# Designing an antibody Fv against MoaD

The target is the bacterial molybdenum cofactor biosynthesis protein MoaD.

Target sequence (residues named without a prefix): MPIDLKCYATLAPLTPGNAGEFPIVDGETVLELAARLAIPHEEIKIVFVNGVTVELDHVLHDGDRVGIFPPVGGG

Starting Fv (heavy chain H:, light chain L:, each numbered sequentially): VH: EVQLVQSGAEVKKPGSSVKVSCKASGGSFRNYIYSWVRQAPGQGLEWMGAILPIVGFINYAQKFQGRVTITADESTSTAYMELSSLRSEDTAVYYCARMDPFTGLAAYWGQGTLVTVSS VL: NFMLTQPHSVSESPGKTVTISCTRSSGDIGSDPVQWYQQRPGSAPTTVIYENTKRPSGVPDRFSGSIDSSSNSASLTISGLKTEDEADYYCQSNDGTDISVVFGGGTKLTVL

Predicted complex (target, then binder):
Amino acid sequence: MPIDLKCYATLAPLTPGNAGEFPIVDGETVLELAARLAIPHEEIKIVFVNGVTVELDHVLHDGDRVGIFPPVGGG
Amino acid sequence: EVQLVQSGAEVKKPGSSVKVSCKASGGSFRNYIYSWVRQAPGQGLEWMGAILPIVGFINYAQKFQGRVTITADESTSTAYMELSSLRSEDTAVYYCARMDPFTGLAAYWGQGTLVTVSS
Amino acid sequence: NFMLTQPHSVSESPGKTVTISCTRSSGDIGSDPVQWYQQRPGSAPTTVIYENTKRPSGVPDRFSGSIDSSSNSASLTISGLKTEDEADYYCQSNDGTDISVVFGGGTKLTVL
């Protein structure tokens, strides 16, 4: 089962077309997901999974709600 | 238990400024969006701007850009909204709301702060 | 950069069903979750529907929400109308990739 993915601000252009039901690989971490999305790790400030902040080595699961925020916020 | 407690009502003269506070309880203050929404007498809800403290994102509605400043103090779990160059049409009830950053749901609202601008 | 348009007022008799529309001006209604709030005079808004269709605990199941991609709109439906349902109702969504918020203009529901 997929995840629900949102990429914010300057990361928004990297959002895949199927982000609302984005497939993950079993045991995939946030860092590995970011690599598949072509998001450099230095462009990630905060990641929310199901409403709580996580580290880049956090293992994702089917049904997760994942929000990725860059260091530079909106205006 | 989540509560948003706002500062008390204010009476202001045109041309002055007002700063309204919104103290949040319930923990995890920095992880939520704090929005400011006003409502003039007999009118609808009007979004003014918001802050997400953990990232430092701030965004203002275009109508208020240049007159509104929104800040947060994580040490006191308090969000602030300051509106400058007040006019009589700024008379309204000012609400803070705590919003989920993923869904945008405003599950918790402050009690509102009446700001009256009169000469 | 979109608007949410609601009818200014609706009215219906007790026991009947009313539907309040919320039409999105650009982009897909399904792109951003739609919330519905009830507001009584002198009070802050309270949530009656979130994430298009979900009810918070304590909200009666006669409140329901839906979205319709063909009309690019959300709807709040209240069946079995009661006099206590008389209030202002607002739809709300977020503007995609930042923390901007859009409210509908509000709908005054009268129960006669």

Plausible as they may be, all structures and binding effects here are predictions, not measurements.

## The heavy-chain loops and CDR-L3

H:Ile58 and H:Asn59, in CDR-H2, only graze the target's C-terminal glycines. Is H:I58R + H:N59S harmful or helpful? Neither, the prediction suggests, so the starting design remains the current lead. Neither new residue holds a contact, although H:Val55 gains one with Lys45. These positions probably contribute little.

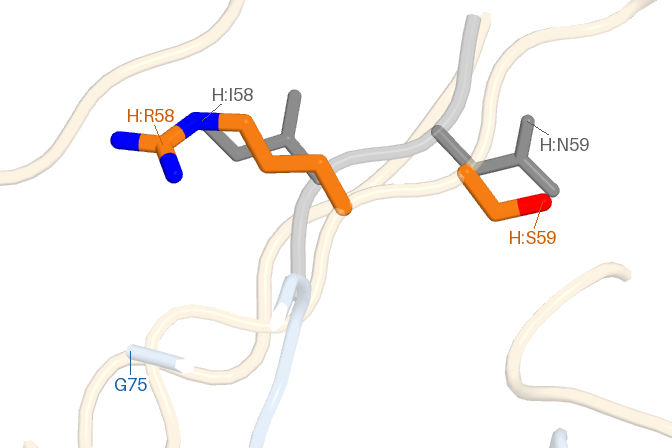
H:I58R + H:N59S near Gly75, with old side chains in gray, new ones in orange and target residues in blue. Here and below, any dashes link polar atoms that lie close in one sampled model; the text goes by what most predictions agree on, which may be fewer bonds.

H:Phe102, in CDR-H3, lies against Asp4, Lys6, Arg65, Val66 and Gly67, with a backbone hydrogen bond to Lys6, while L:Gly96 brushes Tyr8. Would you call H:F102E + L:G96I enhancing, neutral or detrimental? Severely detrimental to predicted affinity. No reliable pose emerges. Trading a well-packed ring for a charge is a plausible cause, but either mutation could be responsible.

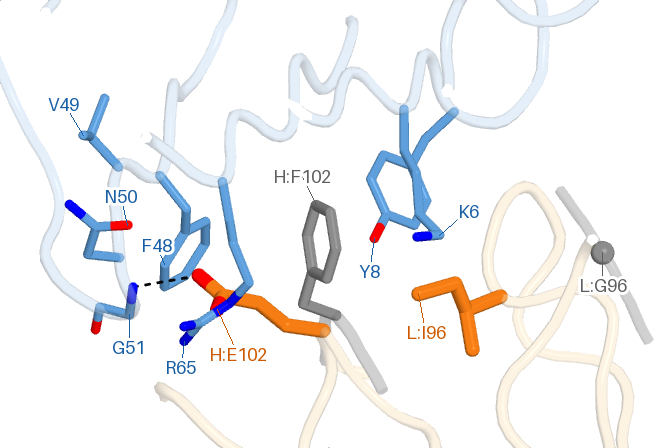
H:F102E + L:G96I, with target residues including Lys6, Tyr8, Phe48 and Arg65.

H:Asn31, in CDR-H1, rests on Phe48. If H:N31D were made, would binding suffer? Yes, it is predicted to. The aspartate leaves Phe48 and only skims Gly51, perhaps because a carboxylate is less comfortable than a neutral amide against an aromatic ring.

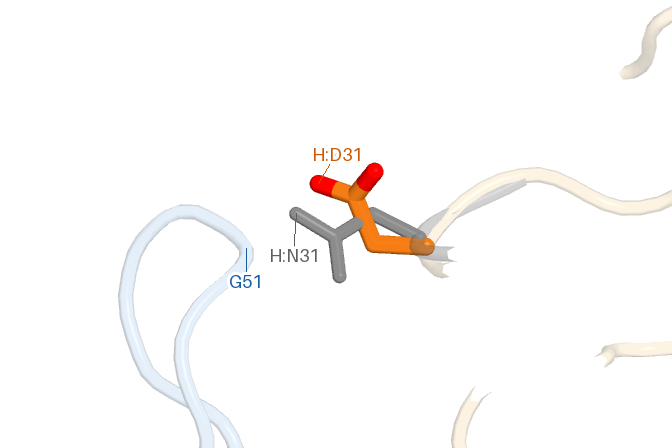
H:N31D near Gly51, with the old binder laid onto the new pose.

L:Thr97, in CDR-L3, touches Ala12 and makes a backbone-to-backbone hydrogen bond with Ala9. Can you tell how binding shifts, if at all, with L:T97G? Computed binding hardly shifts, and the mutation is not kept. The Ala12 contact goes, as does that of H:Phe102 with Gly67, but the hydrogen bond survives, since it needs no side chain.

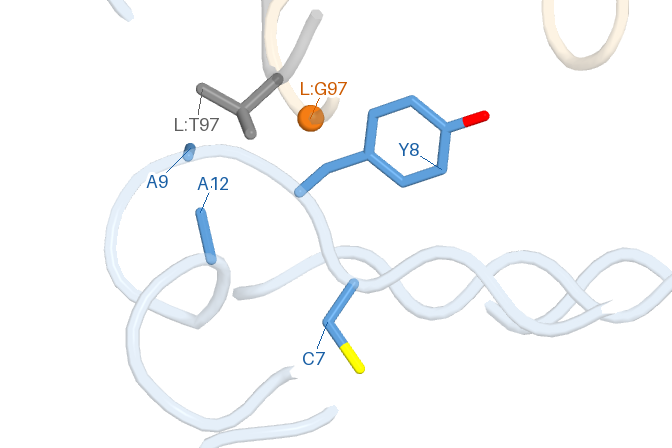
L:T97G beside Cys7, Tyr8, Ala9 and Ala12.

Return to H:Phe102, spread across the strands that carry Lys6 and Arg65. Would H:F102I be preferred over the current lead? No, the lead is predicted to bind far better. The variant has no trustworthy pose. Because this mutation comes alone, it suggests that hydrophobicity is not enough: a short, branched side chain seems unable to replace the flat ring.

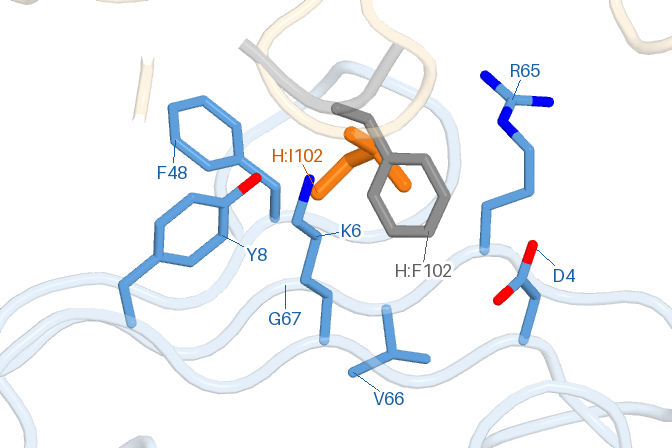
H:F102I, with target residues including Asp4, Lys6, Arg65 and Val66.

H:Ile54 sits against Ile46 and Phe48, while H:Phe102 covers its patch around Lys6 and Arg65. Does shrinking both, with H:I54V + H:F102G, harm or help? It does great harm, by prediction, and again the pose is uncertain. Loss of the ring fits the earlier rounds, though the valine's share cannot be separated.

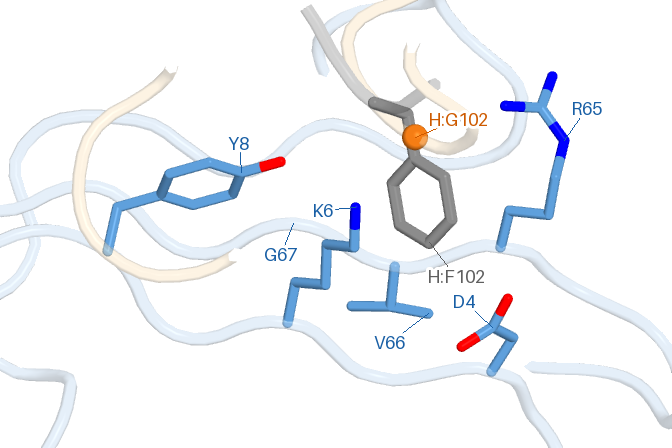
H:F102G, with target residues including Lys6, Tyr8 and Arg65.

## Around Phe48, Phe69 and Tyr8

H:Phe57 contacts Ala9, Phe69, Pro70, Val72 and Gly73, and L:Thr97 still meets Ala9 and Ala12. Is H:F57M + L:T97G enhancing, neutral or detrimental? Enhancing, as modelled, and both mutations enter the current lead. H:Met57 touches just Phe69 and Val72, while L:Gly97 keeps the bond to Ala9. L:T97G alone was neutral, which points to the methionine or to the pairing. A flexible side chain may fit better here even though it touches less.

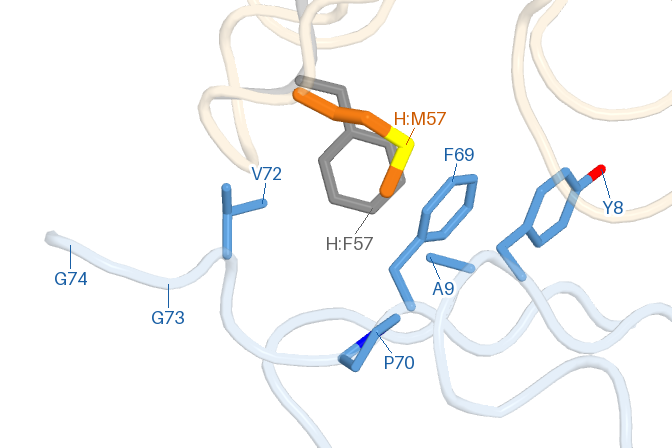
H:F57M, with target residues including Ala9, Phe69, Pro70 and Val72.

H:Val55 leans on Ile46 and Phe69, and H:Phe102 now on Asp4, Lys6, Arg65 and Val66. Would binding suffer with H:V55A + H:F102M? Yes, predicted binding suffers badly. The alanine reaches only Phe69. The methionine meets Arg65, Val66 and Gly67 but gives up Asp4 and Lys6, hydrogen bond included. Either loss could explain the drop.

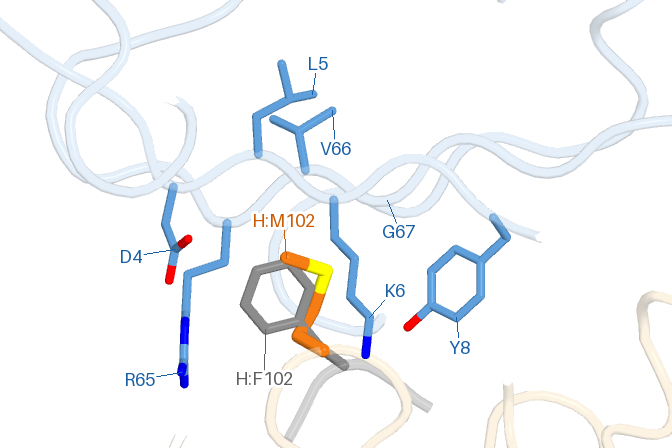
H:F102M, with target residues including Asp4, Lys6, Arg65 and Gly67.

H:Asn31 still rests on Phe48 in the current lead. Which way, if any, does binding move with H:N31D in this setting? Sharply downward, in the computation. The aspartate settles against Gly51 instead of Phe48, again suggesting that this ring prefers an uncharged neighbour.

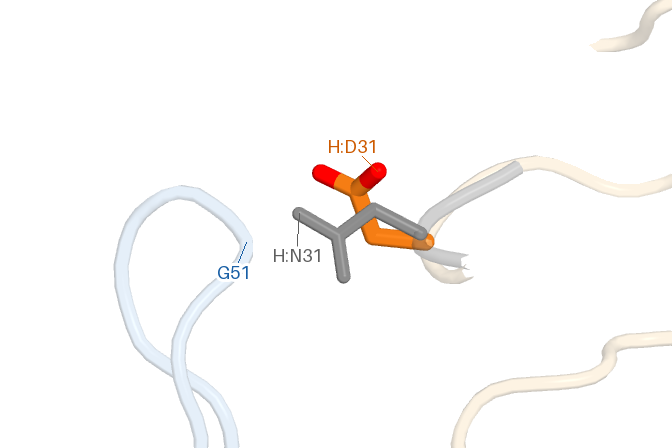
H:N31D beside Gly51, with the old binder superimposed on the new pose.

L:Asp98 makes only glancing contact with Tyr8. Would L:D98T be preferred for engaging the target? Yes, it is expected to bind better, and it joins the current lead. The threonine touches Tyr8 just as lightly, so contacts do not explain the gain. Possibly a neutral group gives up its surrounding water more easily.

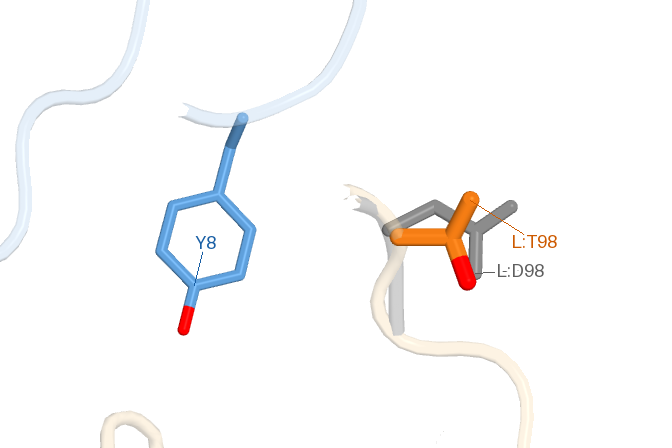
L:D98T next to Tyr8.

## The light chain and the Lys6–Arg65 patch

H:Ile54 now lies against Ile46, and L:Glu51, in CDR-L2, forms a salt bridge with Arg65. Is H:I54L + L:E51D harmful or helpful? Very harmful, the prediction says. The leucine reaches Ile46, Phe48 and Thr53, but the shorter aspartate loses the bridge, and H:Met57 leaves Val72. Meanwhile H:Asp100 pairs with Arg65, H:Phe102 adds Leu5, and L:Lys54 no longer sits near the like-charged Arg65. These gains apparently fail to compensate. The lost bridge is a reasonable suspect, but neither mutation is tested alone.

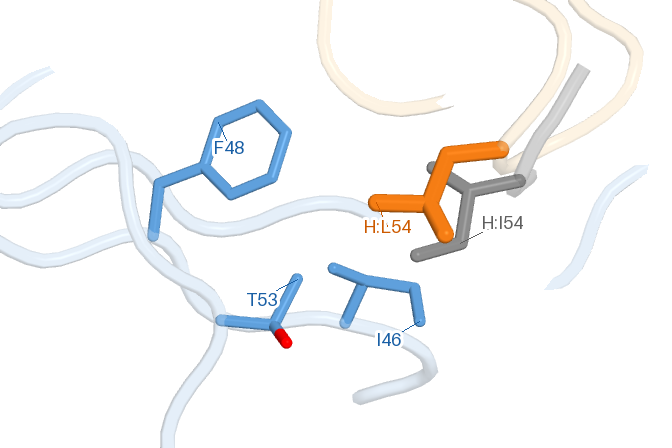
H:I54L among Ile46, Phe48 and Thr53.

L:Gly96 has no lasting target contact in the current lead. How would you classify L:G96P: enhancing, neutral or detrimental? Detrimental to modelled affinity. The proline also stays clear of the target, and H:Met57 even gains Ala9, so the contacts offer no explanation. CDR-L3 may need a backbone shape that proline forbids.

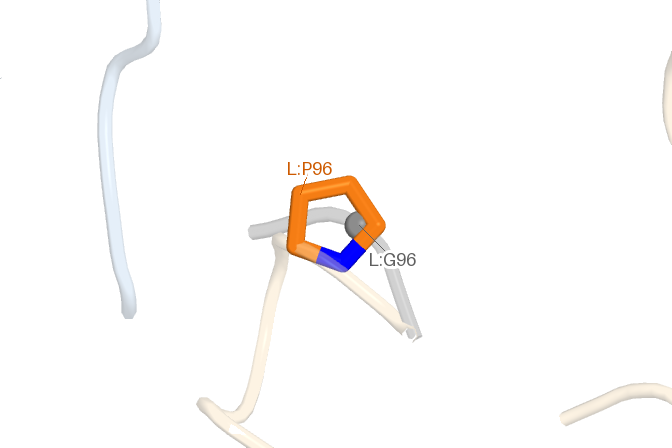
L:G96P, with no target residue close enough to draw.

In CDR-L1, L:Asp32 holds no stable contact and L:Pro33 just brushes Lys6. If L:D32E + L:P33F were made, would binding suffer? No, it is predicted to improve, and the pair is carried forward. L:Glu32 forms a salt bridge with Lys6, while L:Phe33 lightly meets Asp4, Lys6 and Arg65. Glutamate's extra methylene plausibly supplies the reach, though the credit belongs to the pair.

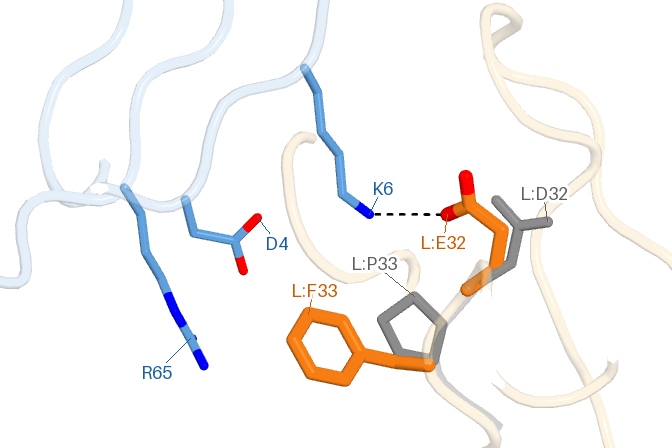
L:D32E + L:P33F facing Asp4, Lys6 and Arg65.

H:Leu52 presses on Phe69, and L:Phe33 skims Asp4, Lys6 and Arg65. Can you say how binding shifts with H:L52I + L:F33E? Predicted binding stays about level, so the current lead stands. L:Glu33 bridges to Lys6 but also approaches the negative Asp4, effects that may cancel. Hydrophobic partners are reshuffled too: H:Ile52 takes Phe48 as H:Ile54 releases it, L:Ile99 picks up Phe69, and H:Met57 adds Ala9.

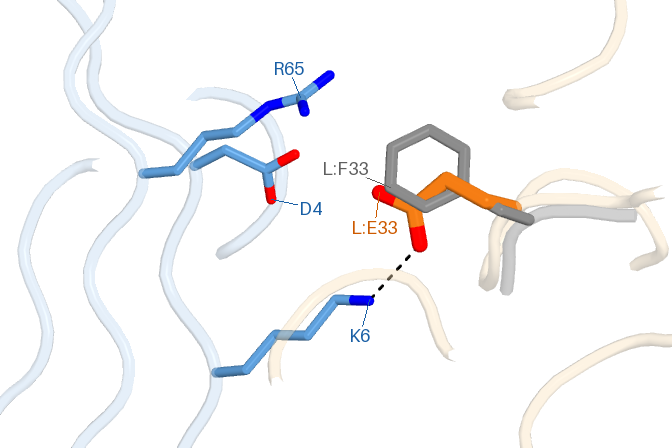
L:F33E near Asp4, Lys6 and Arg65.

## The heavy chain over the aromatic face

H:Pro101 touches Phe48 and makes a backbone hydrogen bond to Tyr8, whereas H:Tyr34 has no persistent contact. Would H:Y34F + H:P101V be preferred over the current lead? No, neither design is predicted to bind better, and the lead is retained. H:Phe34 stays off the target, while the valine keeps both interactions and adds Phe69. The backbone may matter more here than the proline ring.

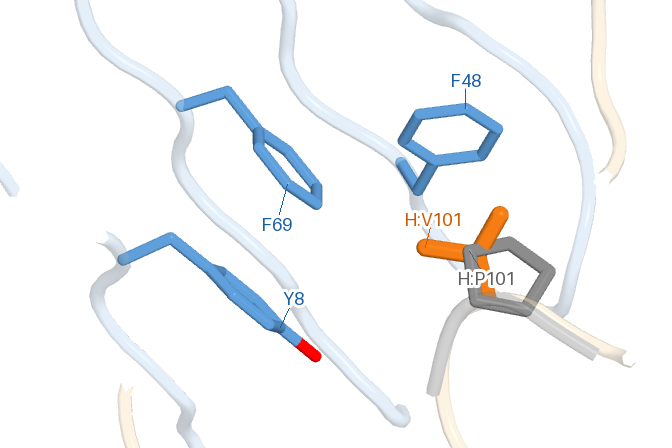
H:P101V with Tyr8, Phe48 and Phe69.

H:Met57 lies on Phe69 and Val72, and H:Asp100 has no regular partner on the target. Is H:M57L + H:D100E harmful or helpful? Neither, as computed, so the current lead is unchanged. The leucine keeps only Phe69, the glutamate finds no partner, and H:Asn31 and H:Pro101 both lose Phe48. The contacts do not explain why this costs so little, and they caution against blaming the H:N31D results on lost packing alone.

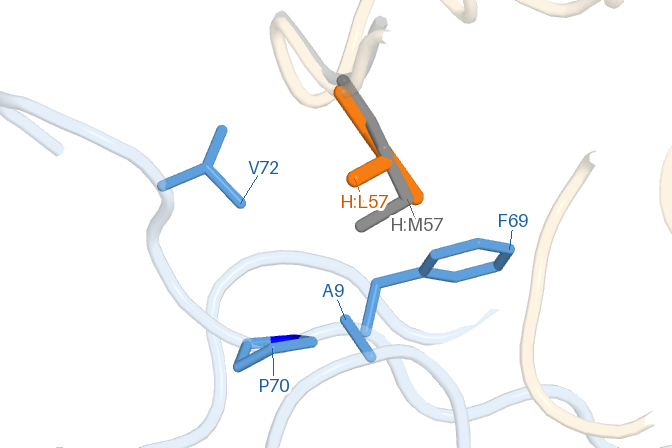
H:M57L with Ala9, Phe69, Pro70 and Val72.

## The whole interface

The best design overall carries H:F57M + L:D32E + L:P33F + L:T97G + L:D98T. It is predicted to bind far better than the start, with a confidently modelled interface.

Its sequence: VH: EVQLVQSGAEVKKPGSSVKVSCKASGGSFRNYIYSWVRQAPGQGLEWMGAILPIVGMINYAQKFQGRVTITADESTSTAYMELSSLRSEDTAVYYCARMDPFTGLAAYWGQGTLVTVSS VL: NFMLTQPHSVSESPGKTVTISCTRSSGDIGSEFVQWYQQRPGSAPTTVIYENTKRPSGVPDRFSGSIDSSSNSASLTISGLKTEDEADYYCQSNDGGTISVVFGGGTKLTVL

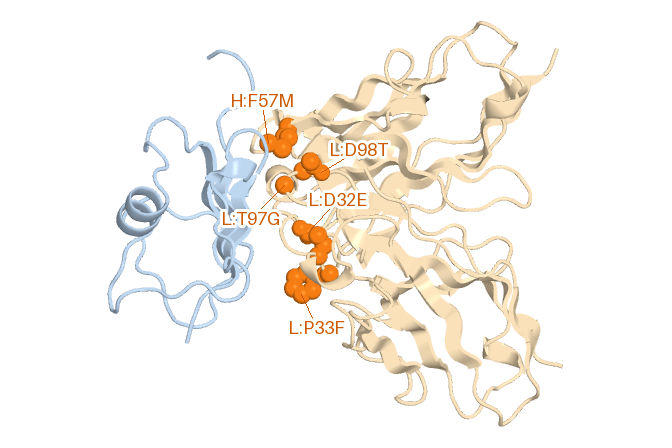
The final complex, with the target in pale blue, the binder in pale orange and side chains that differ from the start as orange spheres.

So what does MoaD want from a binder? Above all, the predictions favor phenylalanine at H:102, lying across Asp4, Lys6, Arg65 and Val66. They favor hydrophobic side chains over Ile46, Phe48, Phe69 and Val72, supplied by H:Leu52, H:Ile54, H:Val55 and H:Met57, with neutral H:Asn31 alongside. Backbone hydrogen bonds from H:101 to Tyr8 and from L:97 to Ala9 tolerate the side-chain changes tried. On the light chain, the favored design has glutamates at L:32 and L:51, long enough to reach Lys6 and Arg65, and threonine rather than aspartate at L:98.

The predictions argue against replacing H:Phe102, placing aspartate at H:31 or putting proline at L:96. Less certainly, since those mutations came in pairs, they also discourage trimming H:Val55 or shortening L:Glu51.